Side-chain substitutions in a minibinder against a DUF1844 domain

A phenylalanine on one helix of the DUF1844 domain-containing protein from a Candidatus Bathyarchaeota archaeon lies where a loop and a helix of the binder meet. The site extends from the target's N-terminal loop across a helical face of mixed nonpolar and charged residues. Structures and binding effects here are predictions, and none of the binders has been made or assayed.

Target sequence: MSDEFQQIDLLDLEIEEIFRFFIGLTSNKALQYLGISLKEGETVEKDLVRSRLAIDITDYLVKKMDPYLEDEEETHLKQMVSNLQFTYFRESN

Starting 91-residue minibinder: MSREEILRKLREIEEKTGLPLAPFFARASKDAESRAKVLAMIRRVAEGEGEPFSVELPPVKAEERAGVLLLLGQLRAATEEQRRAIRRAFQ

Modelled complex:
């Protein structure tokens, strides 16, 4: 009986498990490309082209995952995508 | 640390980083044992651990695994600024 973390090769995951991991990756990359600085007075360069790409891919993955998502997870992920899309609109105008 | 205290800290981190940790943590950790394991995972990723093409999964229940994988993806992409914010929150 082990309480320790287990190292798992990404290629050993099922495809829908890999896509959950990717949704996490691309959503955080989208936030990064939106250029929000954590430090007062520091300028963080936005990359709205890459942000839009990351958001669109995240949205696509969430939609394709729909048959694998429980209702609560689906609501959360769609809300996350909507929040990213809103932030992109705000930063691009 | 209680669930409420963990969520409060995660919301503070979320305010600073934009990283939506609290909703994913709530989904990934439905009981006290799983919550402790997922929190430990968050702290380990904040320390910069991990191989490029693998993930280090905490021993959680199968129904929690999906939320943990999503959260790991977000944390794996975390910037050094985000990792520092997480570390400070749990000092």
């Amino acid at each position: 009986m082990s309480d320790e973390f287990q190292q798992i090769d990404l290629l050993d995951l099922e495809i829908e498990e890999i896509f959950r991991f990717f949704i996490g990756l691309t959503s955080n990359k989208a936030l990064q490309y939106l250029g929000i600085s954590l430090k007062e007075g520091e300028t963080v360069e936005k990359d709205l082209v890459r942000s839009r790409l990351a958001i669109d891919i995240t949205d696509y993955l969430v939609k394709k995952m729909d048959p694998y998502l429980e209702d609560e997870e689906e609501t959360h992920l769609k809300q996350m995508v909507s929040n990213l899309q809103f932030t992109y609109f705000r930063e691009s105008n | 640390m209680s669930r409420e205290e963990i969520l409060r800290k995660l919301r503070e981190i979320e305010e600073k980083t934009g990283l939506p940790l609290a909703p994913f943590f709530a989904r990934a950790s439905k009981d006290a044992e799983s919550r402790a394991k997922v929190l430990a995972m968050i702290r380990r990723v904040a320390e910069g651990e991990g191989e490029p093409f693998s993930v280090e999964l905490p021993p959680v229940k199968a129904e929690e695994r999906a939320g943990v994988l999503l959260l790991l993806g977000q944390l794996r992409a975390a910037t050094e600024e985000q990792r520092r914010a997480i570390r400070r929150a749990f000092q």

That phenylalanine is target F21. Each variant is built on the current lead, initially the starting design, and compared with it.

The first variant combines L69H and Q82E. Binder L69 in helix 4 lies against target E17, and Q82 in helix 5 hydrogen-bonds to target N28. The variant scores below the lead, with no reliable binding geometry. Histidine is more polar than leucine and glutamate lacks the amide donor, so either could be responsible.

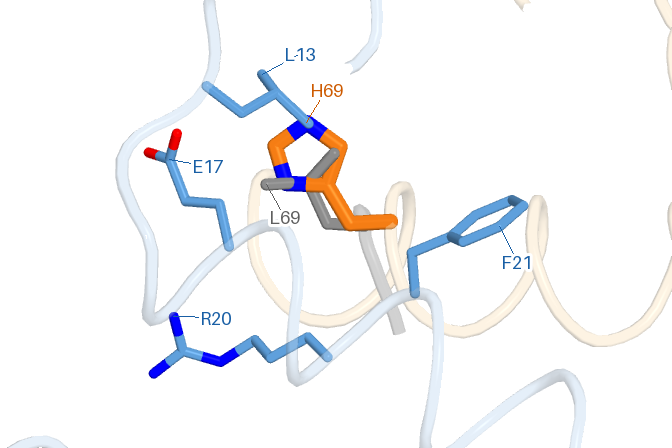
L69H near target L13, E17, R20 and F21, with the old side chain gray, the new one orange and target residues blue. In every panel, a dashed line is a polar contact in that particular model; some don't hold up in repeat predictions, and the text doesn't count them.

G73Y adds an aromatic ring in helix 4, where the glycine only grazes target F21, G24 and L25. The substitution is predicted to be damaging. The binder cannot be placed with confidence, possibly because the helices approach too closely to admit a ring.

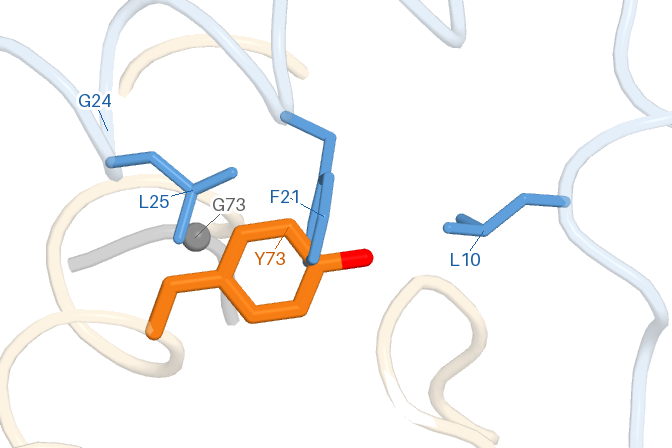
G73Y overlaid on the earlier design's pose, with target L10, F21, G24 and L25.

A77E alters a helix 4 alanine that rests against target L25, N28 and K29 and forms a backbone hydrogen bond to target Q32. By the model, this variant is less likely to bind. Its placement is uncertain; a longer, charged side chain may fit poorly here despite the nearby lysine.

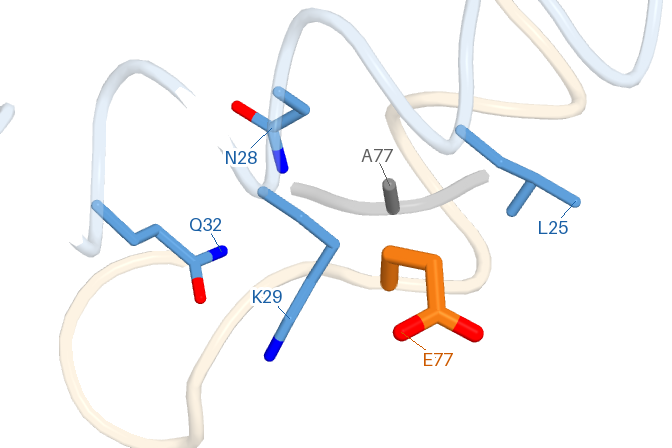
A77E with target L25, N28, K29 and Q32.

G73M returns to the glycine facing target F21, G24 and L25, together with E81L in helix 5, where the glutamate touches target L38 and sits near the like-charged target E42. The pair scores below the lead and yields no dependable pose. Crowding at position 73 would fit both methionine and tyrosine, although E81L may contribute.

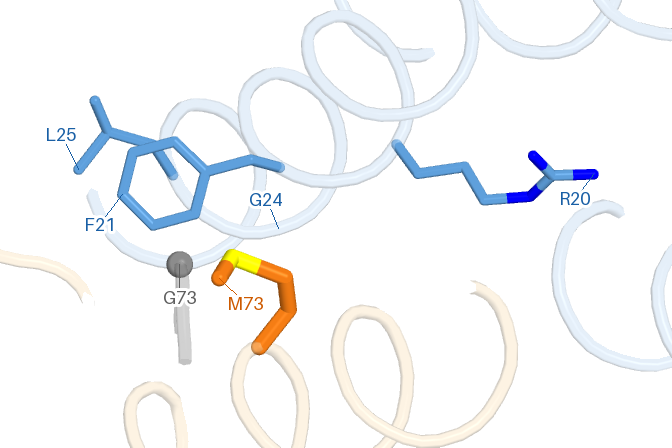
G73M with target R20, F21, G24 and L25.

G18K and P59M change two loop residues. Binder G18 has no persistent target contact, while P59 lies along target D3, E4 and F5. The combination is predicted to be severely damaging, and the complex is poorly defined. Glycine permits unusual backbone angles and proline restricts them, so either substitution could reshape its loop.

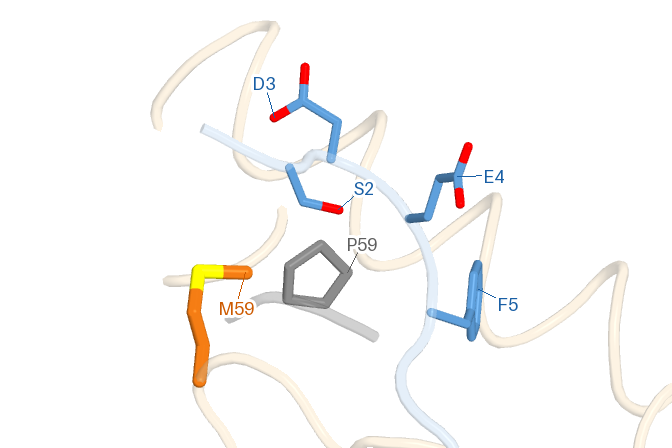
P59M overlaid on the earlier design's pose, with target S2, D3, E4 and F5.

L57Q affects a loop leucine that touches target I8 and pairs through its backbone with target Q6. The variant scores above the starting design and becomes the current lead. Glutamine keeps both interactions. Elsewhere, binder R27 gains a salt bridge to target E70, F53 loses its backbone hydrogen bond to target L10, and R65 stops packing against target E17. These shifts do not clearly explain the gain.

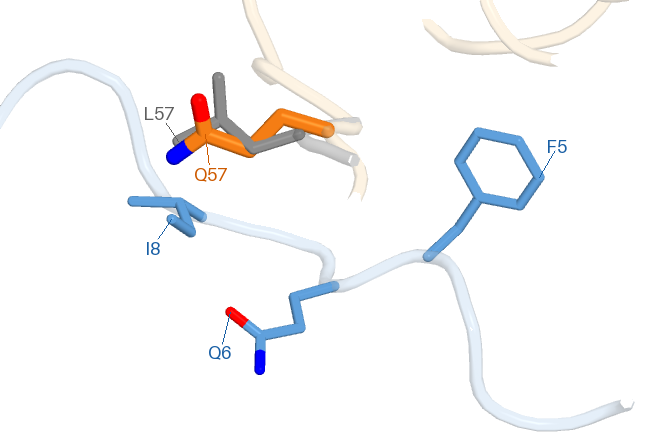
L57Q with target F5, Q6 and I8.

R27E is paired with L70I. Binder R27 in helix 2 forms salt bridges with target E70 and E73, and L70 in helix 4 contacts target R20, I23 and L77. This variant is much more likely to bind, by the model, and both substitutions are carried forward. E27 lies against target E72, E73 and H76, hydrogen-bonding to the histidine, while I70 trades target I23 for E73. Binder F24 also reaches target H76, and K30 forms a salt bridge with target E72. These contacts may outweigh repulsion between the glutamates, but neither substitution can be credited alone.

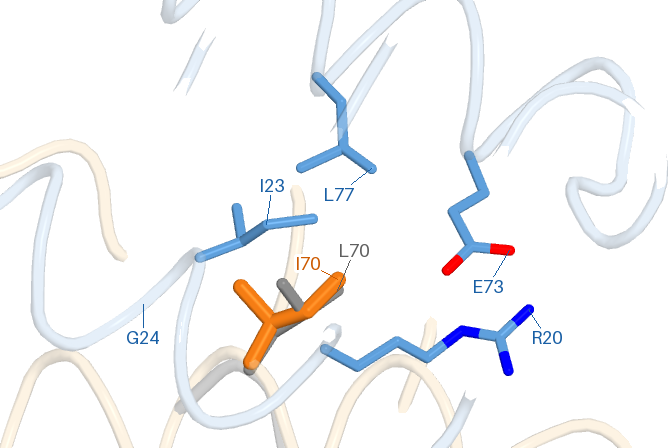
L70I with target R20, I23, G24, E73 and L77.

S54L replaces a loop serine that hydrogen-bonds to target Q7. It scores below the current lead. Leucine touches target Q7 and D9 without that bond, while binder V55 loses target F21 and L19 loses target L31. A nonpolar side chain probably suits these polar neighbors less well.

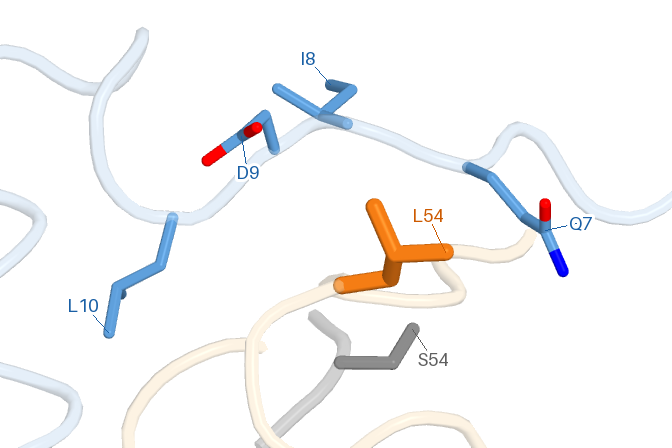
S54L with target Q7, I8, D9 and L10.

E27S and T79V change the glutamate bonded to target H76 and a loop threonine resting on target Q32. The model finds the variant far less likely to bind and gives no trustworthy pose. Serine may be too short to reach the histidine, and valine removes a hydroxyl beside a polar partner; the two effects are not separated.

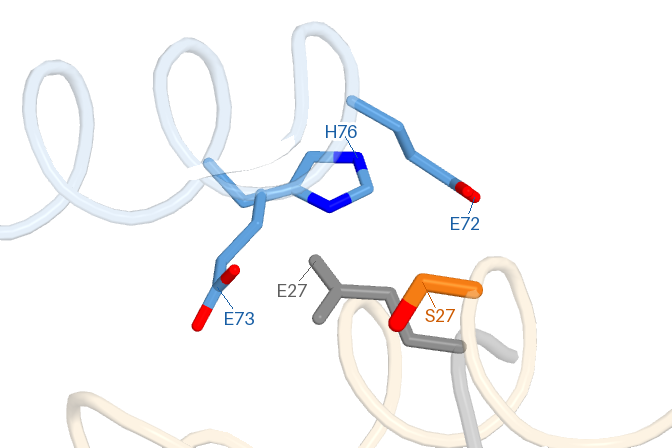
E27S overlaid on the earlier design's pose, with target E72, E73 and H76.

K16G, at a helix 1 lysine that brushes target I36, accompanies E27Q at the glutamate contacting target E72, E73 and H76. The pair scores far below the lead. The binder adopts a different pose, with G16 making no steady contact and Q27 only skimming target E73. The carboxylate may matter, though glycine could also destabilize helix 1.

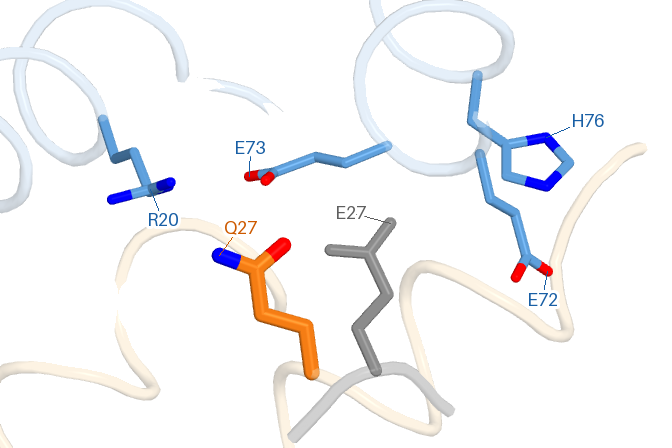
E27Q with target R20, E72, E73 and H76.

M41D changes a helix 3 methionine lying on target F5, and Q57L restores leucine beside target Q6 and I8. Together they are predicted to be strongly damaging. Both positions keep their partners, while binder E56 loses target Q7 and R65 regains packing against target E17. Aspartate is a poor match for an aromatic ring, and leucine reverses an earlier gain, so both may contribute.

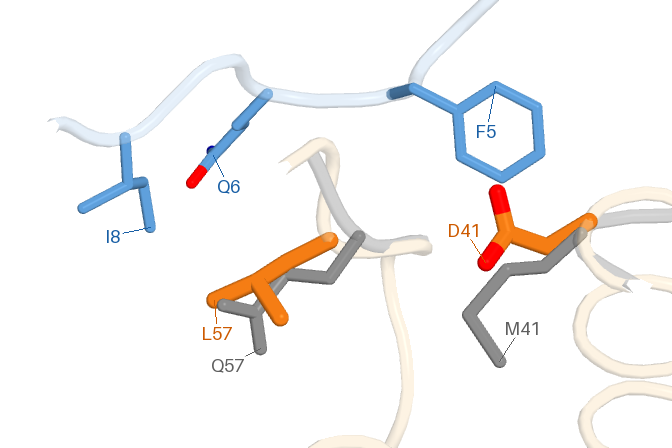
Q57L and M41D with target F5, Q6 and I8.

V55L and R76M both border target F21. Binder V55, in the loop, also touches target I8, L10 and L13, whereas R76 in helix 4 contacts only the phenylalanine. The pair is predicted to be advantageous and enters the current lead. L55 keeps target I8, L10 and F21, loses L13 and makes a backbone hydrogen bond to I8; M76 covers target F21 and L25. More nonpolar coverage of this patch is a plausible cause, with neither substitution isolated.

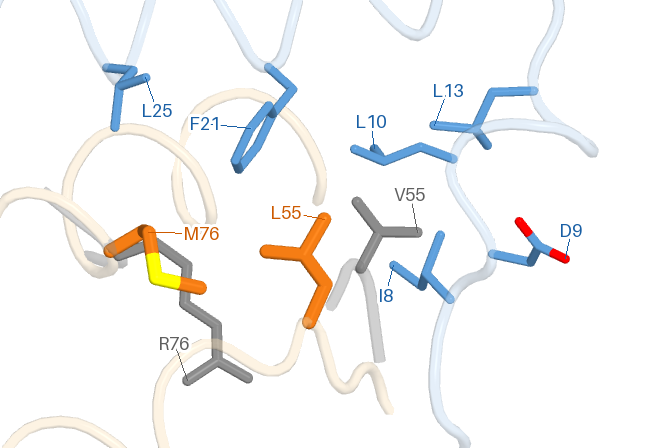
V55L and R76M with target I8, D9, L10, L13, F21 and L25.

I13V shortens a helix 1 residue with no lasting target contact, and Q57I replaces the glutamine adjoining target Q6 and I8. This variant scores well below the lead. V13 stays off the interface. I57 keeps the backbone bond to target Q6, but it and L55 no longer pack against target I8, and binder A77 loses target K29.

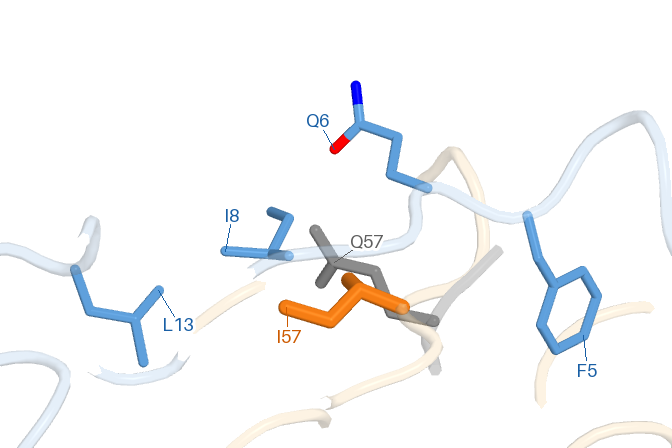
Q57I, from the variant with I13V, beside target F5, Q6, I8 and L13.

Q57I is next made alone, again at the residue touching target Q6 and I8. It is predicted to be severely damaging by itself. Binder positions 55 and 57 again lose their packing on target I8, although F53 recovers its backbone bond to target L10. Unlike glutamine and leucine, isoleucine branches next to the backbone, which may push the loop away from I8.

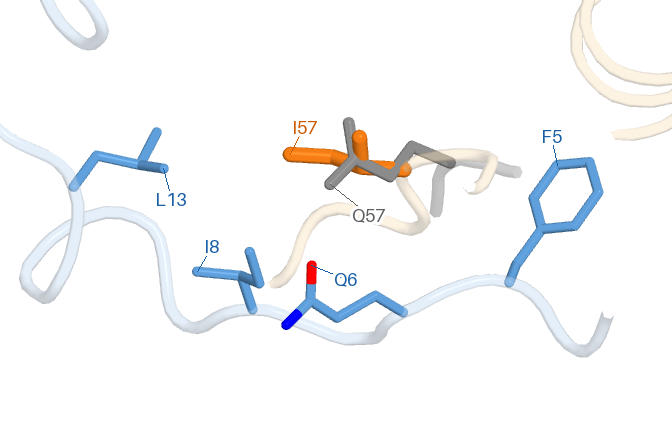
Q57I alone with target F5, Q6, I8 and L13.

Another variant joins Q57I, beside target Q6 and I8, to A66S at a helix 4 alanine touching target R20. By the model, binding is much less likely. S66 retains the arginine contact, and the loop contacts change as with Q57I alone, which is probably enough to account for the result.

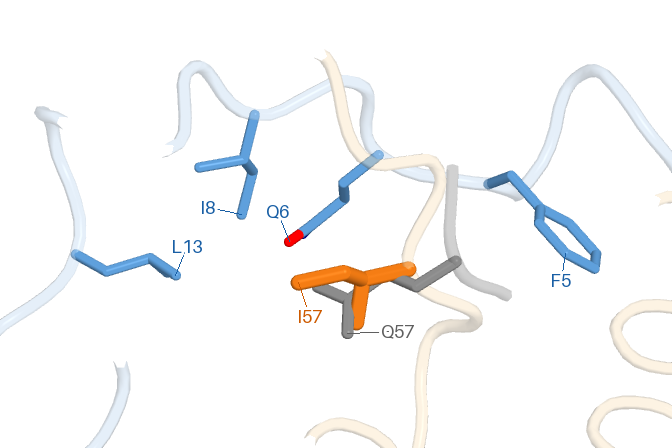
Q57I, from the variant with A66S, beside target F5, Q6, I8 and L13.

S54L and Q57I together alter the loop serine, now only lightly touching target Q7, and the glutamine next to target Q6 and I8. The variant scores far below the lead, and its binding mode is unresolved. Each substitution is unfavorable separately, and together they may disrupt the pairing of the two loops.

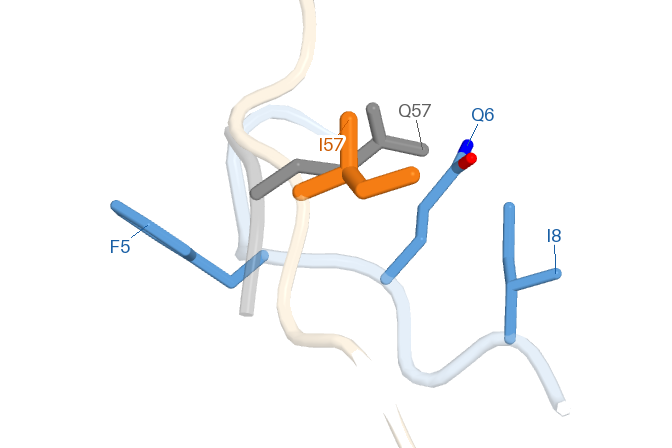
Q57I, from the variant with S54L, beside target F5, Q6 and I8.

E14D shortens a helix 1 glutamate that grazes target N83, and P59G removes the loop proline resting on target E4. The pair is predicted to be damaging. D14 has no steady contact, G59 scarcely reaches target E4, and binder F24 loses target M80. A looser loop is a possible cause, though E14D may share in the effect.

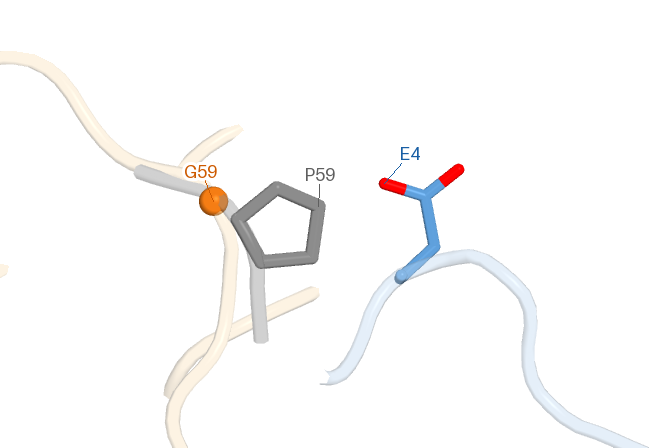
P59G with target E4.

The best design overall carries R27E, V55L, L57Q, L70I and R76M. It scores far above the starting design, and its interface is predicted with confidence.

Final sequence: MSREEILRKLREIEEKTGLPLAPFFAEASKDAESRAKVLAMIRRVAEGEGEPFSLEQPPVKAEERAGVLILLGQLMAATEEQRRAIRRAFQ

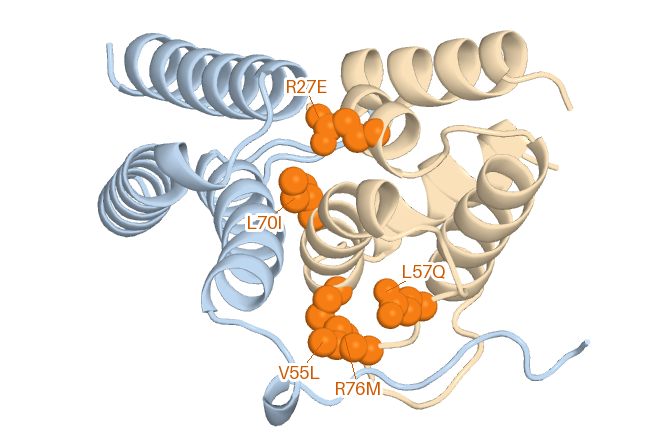
The final complex, with the target pale blue, the binder pale orange and side chains that differ from the start as orange spheres.

The predictions favor a binder loop that pairs through its backbone with target Q6 and I8 while packing against I8, with glutamine at binder position 57 and serine at 54. They favor nonpolar cover for target F21 and L25, supplied by binder L55, L72 and M76, and for target F5, supplied by M41 and P58. Small residues, binder G73 and A77, appear to suit the close approach to target G24 through N28. On the other flank, binder F24 and I70 cover target L77, E27 hydrogen-bonds to target H76, and K30 pairs with target E72.

The predictions disfavor tyrosine at binder position 73, glutamate at 77, leucine at 54 and especially isoleucine at 57. They also favor keeping binder E27, M41 and P59, with less certainty, because these were replaced only alongside other substitutions.